The binding site on this DUF7344 domain-containing protein from Halobacteria posed a mixed chemical problem: its largely helical surface set exposed aromatic and aliphatic side chains beside acidic residues and a run of arginines. A binder had to cover the nonpolar part while accommodating both kinds of charge.

Target sequence: MRERETATNTPVGVTTPSLDTVFDILADRRRRFVLYHLYDAVDGVSTVEELVDFVAAHEPDDGPSRDELQIALYHIHLPKLEEAGVIEHDQRSETIRYWAQPSLEEWLEHAAYKERDS

Starting nanobody (VHH): QVQLQESGGGLVQPGGSLRLSCAASGDISNAFLVGWYRQAPGHQRELVAVKLFSGAASYTESVKGRFTISRDNARKMVYLQMNSLKPEDTAVYYCNAAFDSPDSAYGDAERYWGQGTQVTVSS

The predicted pose of the binder on its target:
């Protein structure tokens, strides 16, 4: 079934990112793999350490070190996801709560089908 | 890094068609997405169409059923077929490609833009 781009009503209490924002979020591989982990997480909750471990496990052998990925996630990618309303970062407990966005999940599933299960 | 160059714009009557082309200086087969944006005078740049590496495409509502994005990775080309053109489609059209992370661990995904091609639909 072809997915639709629609300018439909946003659910009460949820800010739906624009499609341009969705594609900006999904453009970076590390952000996609953070989202894959969160999409599957129990109750949409994960630790930052679990996210770093998951992303690192999917990087090429000559890619960034785990420490470099942790820095990049903490300072670049998690803040960008939080600014878009996709996650909440509790810095005290270092936990991430994922807020499902239907438009984001629609396109995340398209990307996952091609890159995650192969 | 990739350079993008649009062509195929011009003046066309309402109801007419144009095919925009975007030539890339390098391999675009690993681009996460390719897309077309447009900007009319006095307006912000807006998304028109995107095509993900998966092949899935999305279009802004005002162009659905009239425009088609496609790409030819072997020729390093992105296309926008524009049919049933309307005066409100008048704008500068920009090609865009987004790639995964740069070599730097601390960089964000790279997005590349062309310089634009003018489309004018004159009633």
């Amino acid at each position: 079934m072809r997915e639709r781009e629609t300018a439909t009503n946003t659910p009460v209490g949820v800010t739906t990112p624009s499609l341009d924002t969705v594609f900006d979020i999904l453009a970076d591989r590390r952000r996609r793999f953070v989202l894959y982990h969160l999409y599957d997480a129990v109750d949409g909750v994960s630790t930052v350490e679990e996210l770093v471990d998951f992303v690192a496990a999917h990087e090429p052998d000559d890619g960034p070190s785990r420490d470099e990925l942790q820095i990049a996630l903490y300072h670049i990618h998690l803040p960008k996801l939080e600014e878009a309303g996709v996650i909440e970062h509790d810095q005290r407990s270092e936990t991430i709560r994922y807020w499902a966005q239907p438009s984001l999940e629609e396109w995340l599933e398209h990307a996952a089908y091609k890159e995650r299960d192969s | 890094q990739v350079q993008l160059q649009e062509s195929g714009g011009g003046l066309v009557q309402p109801g007419g068609s144009l095919r925009l082309s975007c030539a890339a200086s390098g391999d675009i087969s690993n681009a996460f997405l390719v897309g077309w944006y447009r900007q009319a005078p006095g307006h912000q740049r807006e998304l028109v169409a995107v095509k993900l590496f998966s092949g899935a495409a999305s279009y802004t509502e005002s162009v659905k059923g009239r425009f088609t994005i496609s790409r030819d990775n072997a020729r390093k080309m992105v296309y926008l077929q524009m049919n049933s053109l309307k005066p409100e489609d008048t704008a500068v059209y920009y090609c865009n490609a987004a790639f995964d992370s740069p070599d730097s661990a601390y960089g964000d995904a790279e997005r590349y833009w062309g310089q634009g091609t003018q489309v004018t639909v004159s009633s």

Residues were numbered sequentially along each chain, without an antibody numbering scheme. All structures and effects described here came from prediction, and binding was never measured. Each variant was built on and compared with the baseline, the best design up to that point.

## Variant 1

In S58G/S101N, the CDR2 serine had rested against target F23 and W107, while the CDR3 serine only grazed target R30. The variant performed on a par with the baseline in silico and was not retained. G58 kept only marginal contact with W107. N101 formed a backbone hydrogen bond to R30, but binder A105 and G107 lost theirs, so gains and losses may have cancelled.

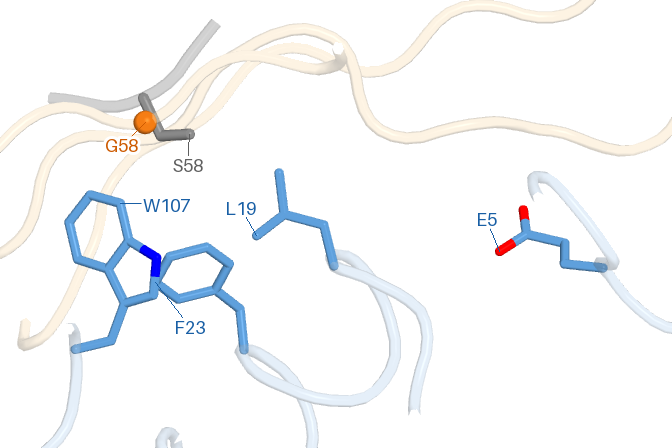
S58G near target L19, F23 and W107, with the old side chain gray, the new one orange and target residues blue. Here and below, any dashes link polar atoms that lie close in one sampled model; only those that persist from model to model count as bonds in the text.

## Variant 2

A98V/R111Y altered two CDR3 residues: an alanine at the edge of target A27 and an arginine salt-bridged to target D20 and D24. This design outperformed the baseline in silico and replaced it. V98 remained peripheral, and Y111 hydrogen-bonded to D24. Since the salt bridges and three backbone hydrogen bonds were lost, the contacts did not readily explain the gain.

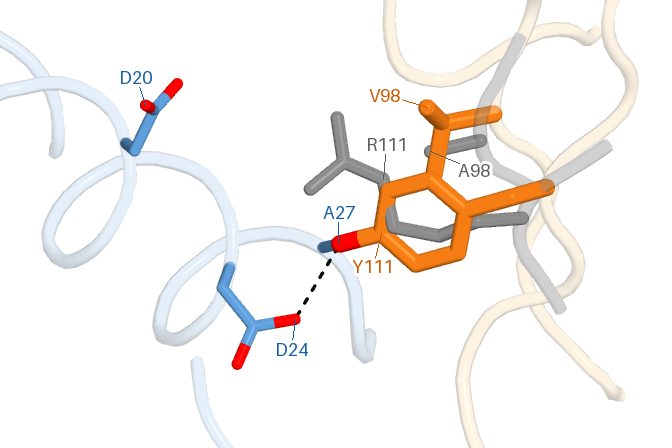
R111Y and A98V with target D20, D24 and A27.

## Variant 3

Before L52M/A105P, the CDR2 leucine had packed against target F23 and W107, and the CDR3 alanine against target P64 and E68. The variant was expected to be a much stronger binder, and both changes were carried forward. M52 additionally reached target A111. P105 kept the alanine's contacts and, like binder G107, made a backbone hydrogen bond to target R30. Methionine's reach and proline's stiffening of the loop could each have helped, but they were not tested separately.

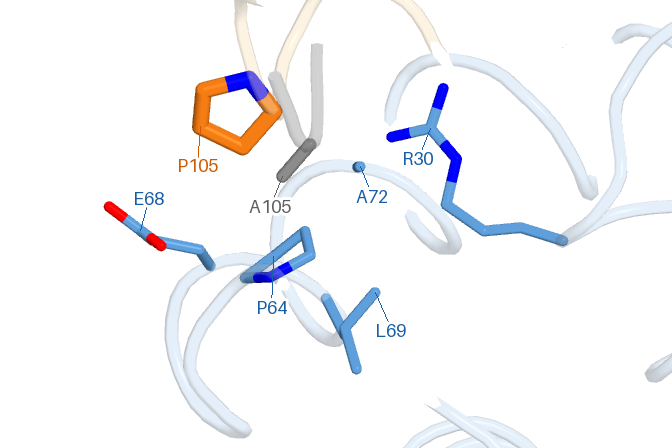
A105P with target R30, P64, E68, L69 and A72.

## Variant 4

F32R/D108E replaced a CDR1 phenylalanine lying against target L26, A27 and R32, and a CDR3 aspartate that paired with target R31 and K80 while sitting near target D28. In silico, it underperformed severely and was discarded. No reliable binding pose emerged. Placing a cation beside the target's arginine, or lengthening an acid already positioned between two partners, might each have been disruptive.

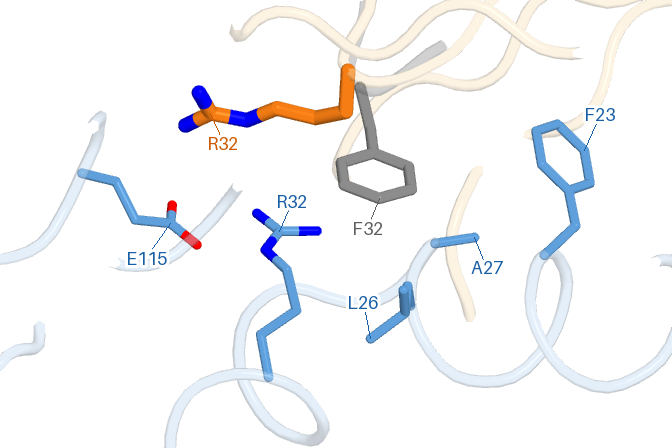
F32R with target F23, L26, A27, R32 and E115.

## Variant 5

The single change F53S removed a CDR2 ring that had contacted target A111, K114 and E115. The result was expected to be a stronger binder and became the baseline. S53 made no persistent contact, but binder F32 now reached target A111, and framework L47 settled against target L19 and D20. A few contacts were lost, including that of binder M52 with target W107. The bulky ring had possibly kept neighboring residues from seating well.

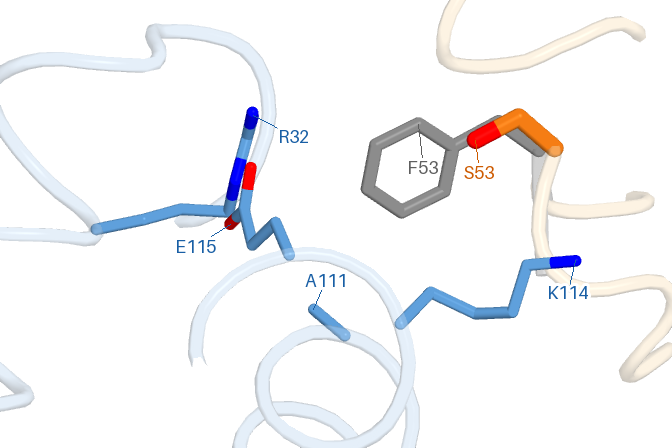
F53S with target R32, A111, K114 and E115.

## Variant 6

A57E/D100E changed a CDR2 alanine that skimmed target W107 and a closely engaged CDR3 aspartate. D100 had packed against target D28, R29 and R32, with a main-chain hydrogen bond to R29 and a salt bridge to R32. The variant underperformed by a wide margin in silico and was dropped. E57 stayed peripheral, while E100 preserved only the salt bridge. The extra methylene may have displaced the loop, although a cost from the added charge at 57 could not be excluded.

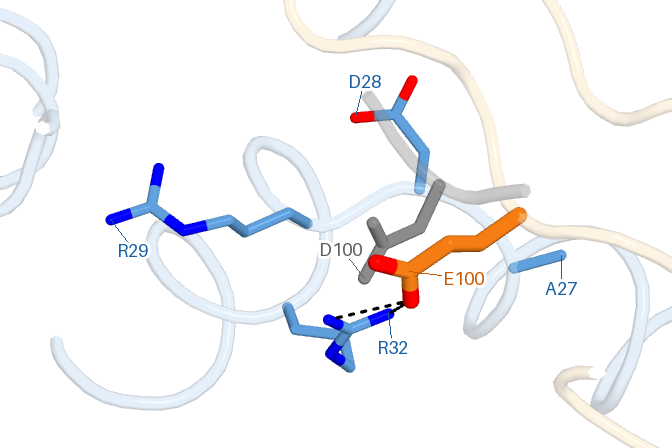
D100E with target A27, D28, R29 and R32.

## Variant 7

In F32M/S54H, the phenylalanine had by now covered target L26, A27, R32 and A111, whereas the CDR2 serine scarcely met target H110. A much weaker binder was expected, and the baseline stood. The complex could not be modelled with confidence. As in variant 4, loss of the flat aromatic ring was a plausible cause, though histidine might also have crowded the interface.

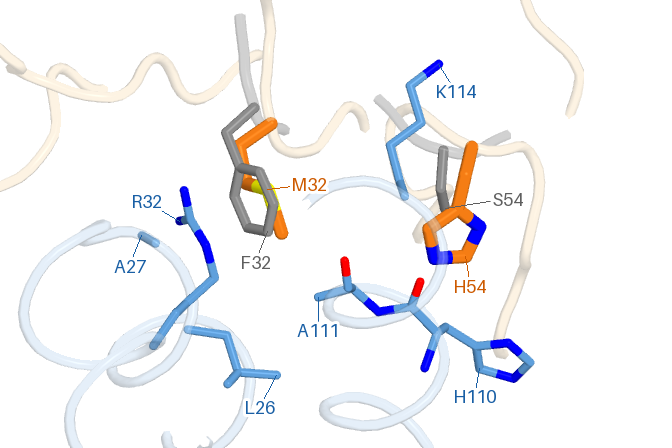
F32M and S54H with target L26, A27, R32, H110, A111 and K114.

## Variant 8

Y59V/S101E involved two residues at the fringe, a CDR2 tyrosine brushing target L19 and a CDR3 serine brushing target R29. The pair underperformed in silico and was not kept. V59 remained marginal, E101 found no steady partner despite the nearby arginines, and binder S58 lost its packing on target F23. These small shifts offered no clear explanation.

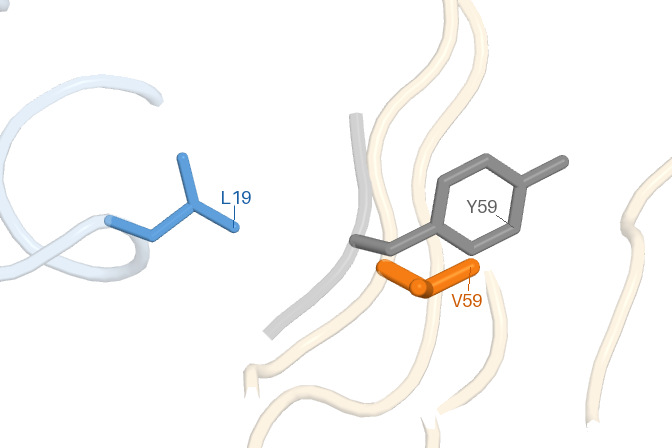
Y59V beside target L19.

## Variant 9

Y106L/D108G exchanged the CDR3 tyrosine that lay against target E68 and I71, along with the aspartate bridging target R31 and K80. This variant was expected to be a far weaker binder and was set aside. L106 made only glancing contact with target A72, I76 and H77. G108 gained a backbone hydrogen bond to target D28 but could form no salt bridges, and binder D100 lost several contacts. Either the ring or the charge may have been needed to hold the loop in place.

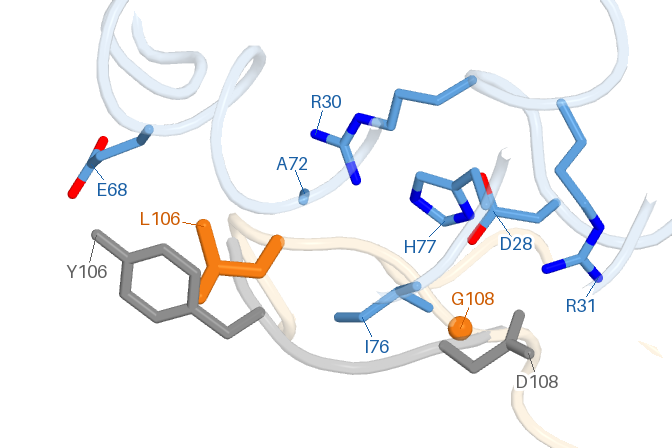
D108G and Y106L with target D28, R30, R31, E68, A72, I76 and H77.

## Variant 10

D100L/Y106K removed the aspartate paired with target R32 and the tyrosine resting on target E68 and I71. The design fell far short of the baseline in silico and was rejected. Its placement on the target was uncertain. Losing an acid and adding a lysine probably suited the arginine-rich surface poorly, though the two effects could not be separated.

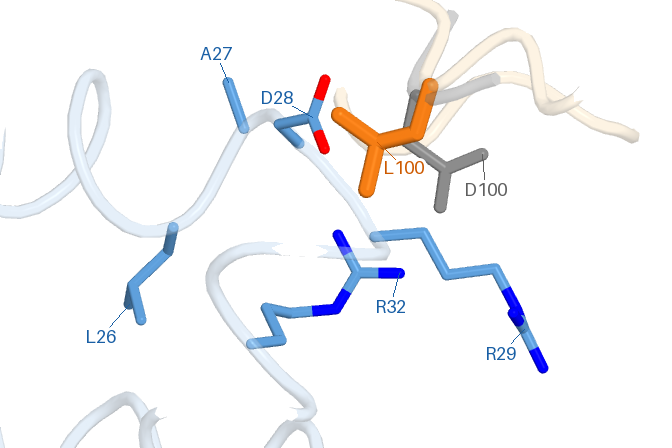
D100L laid onto the earlier design's pose, with target L26, A27, D28, R29 and R32.

## Variant 11

S58G/S101N was applied again, now to a baseline in which S58 packed against target F23 and W107 and S101 grazed target R29. Here it was expected to be a much weaker binder and was not adopted. G58 lost that packing, and N101 again made a backbone hydrogen bond to target R30. Binder D100 lost its main-chain bond to R29, and framework Y37 its hydrogen bond to target D20. The contrast with variant 1 suggested that the improved baseline had more to lose from a rearrangement.

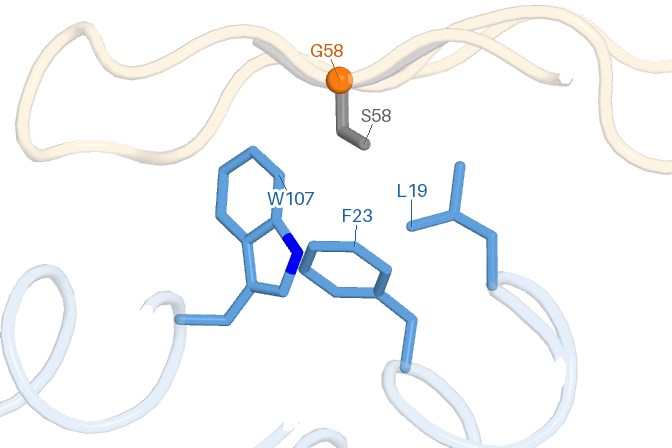
S58G with target L19, F23 and W107.

## Variant 12

L33F/D108G enlarged a CDR1 leucine that touched target F23 and A27, and removed the carboxylate serving target R31 and K80. It underperformed heavily in silico, leaving the baseline unchanged. F33 kept the leucine's partners, while G108 again traded two salt bridges for a backbone bond to target D28. The parallel with variant 9 implicated the missing acid, although the larger ring might have contributed to the loss of binder S58's contact with F23.

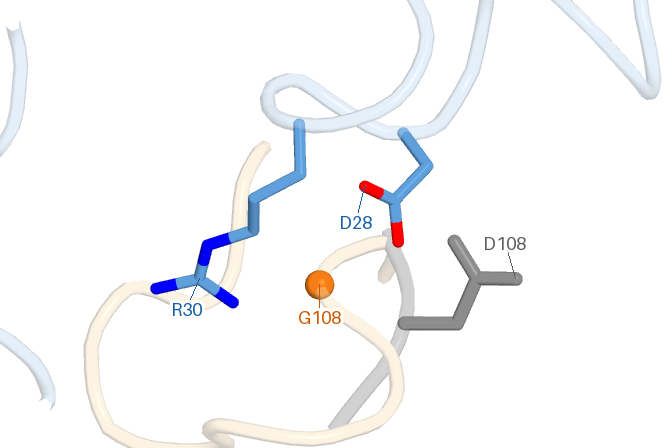
D108G with target D28 and R30, the old binder laid onto the new pose.

## Variant 13

A109Q lengthened a CDR3 alanine that sat against target A27 and D28 and hydrogen-bonded to D28 through the backbone. This change alone yielded what was expected to be a far weaker binder, and it was abandoned. Q109 still touched both residues and hydrogen-bonded to D28, but binder D100 lost its hold on D28 and its main-chain bond to target R29. Accommodating glutamine apparently shifted the loop, and new backbone bonds to target R30 and H77 did not compensate.

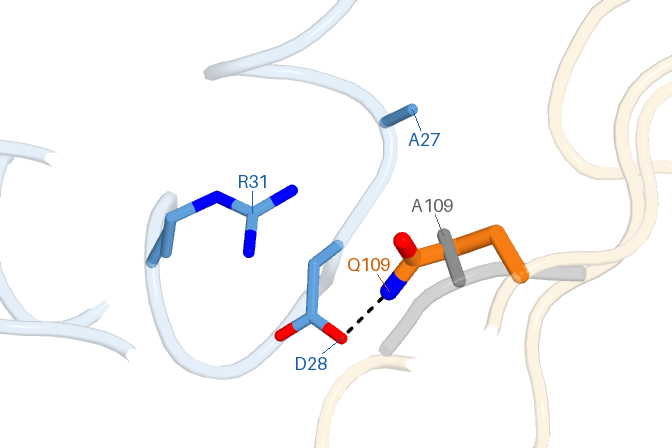
A109Q with target A27, D28 and R31.

## Variant 14

G107L added a side chain to a CDR3 glycine whose backbone had hydrogen-bonded to target R30. The variant greatly underperformed the baseline in silico and was not retained. L107 lost that bond and made only faint contact with target D28, while binder D100 lost contacts with D28 and R29. Glycine probably permitted a backbone conformation or close approach unavailable to leucine.

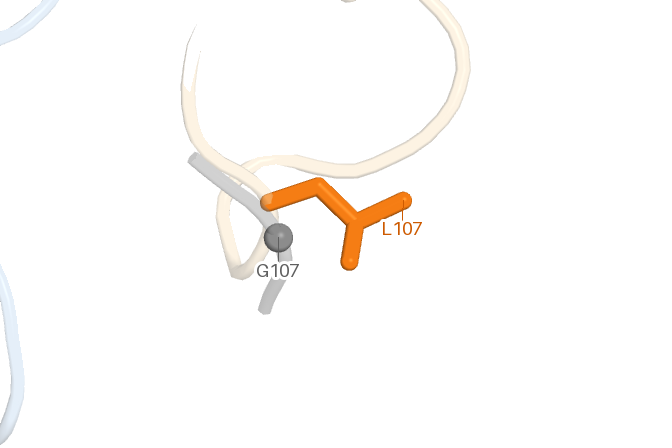
G107L, with no target residue close enough to be drawn.

## Variant 15

S101G/P105M replaced the serine at the edge of target R29 and the proline that bonded to target R30 through the backbone and packed against target P64 and E68. The outcome was expected to be a much weaker binder, so neither change was kept. M105 retained only the E68 contact, G101 was peripheral, and binder D100 lost its main-chain bond to R29. Both changes added flexibility, which may have loosened CDR3.

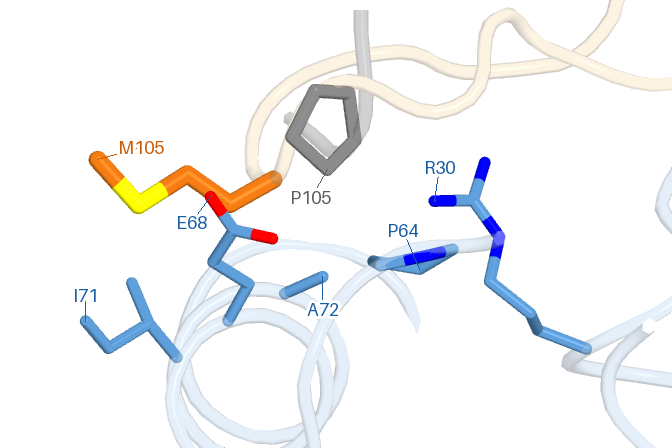
P105M with target R30, P64, E68, I71 and A72.

## Overall design and site preferences

The best design was variant 5, which carried L52M/F53S/A98V/A105P/R111Y. It far outperformed the starting nanobody in silico, and its interface was predicted with confidence.

Final sequence: QVQLQESGGGLVQPGGSLRLSCAASGDISNAFLVGWYRQAPGHQRELVAVKMSSGAASYTESVKGRFTISRDNARKMVYLQMNSLKPEDTAVYYCNAVFDSPDSPYGDAEYYWGQGTQVTVSS

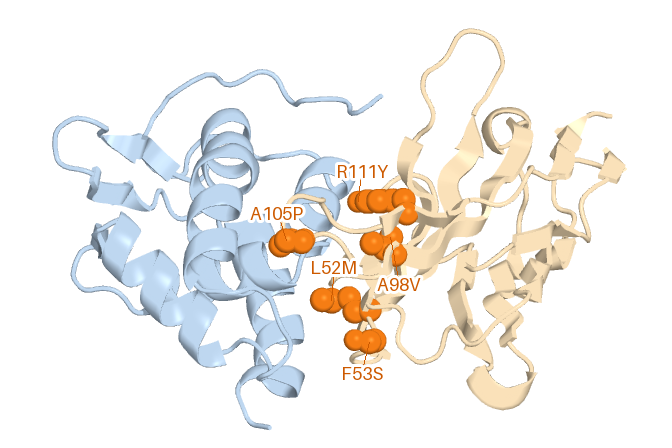
The whole final complex, with the target pale blue, the binder pale orange and side chains that differ from the start as orange spheres.

The predictions favored a largely nonpolar cover for target F23, L26, A27 and A111, supplied by binder F32, L33, V50 and M52, with S58 against target F23 and W107. Binder Y37 and Y111 provided hydrogen bonds to target D20 and D24. Against the basic patch, the favored designs kept short acids, with binder D100 meeting target R32 and D108 meeting target R31 and K80. Binder P105 and Y106 covered the surface around target E68. Most of these preferences rested on contacts or paired changes and were therefore tentative.

The clearest evidence came from single changes, which favored small residues in the binder: serine over phenylalanine at 53, glycine over leucine at 107, and alanine over glutamine at 109. The predictions argued against bulk at these positions and, less directly, against replacing the rings at 32 and 106, altering either aspartate, or disturbing the fit of CDR3 along target D28 to R32.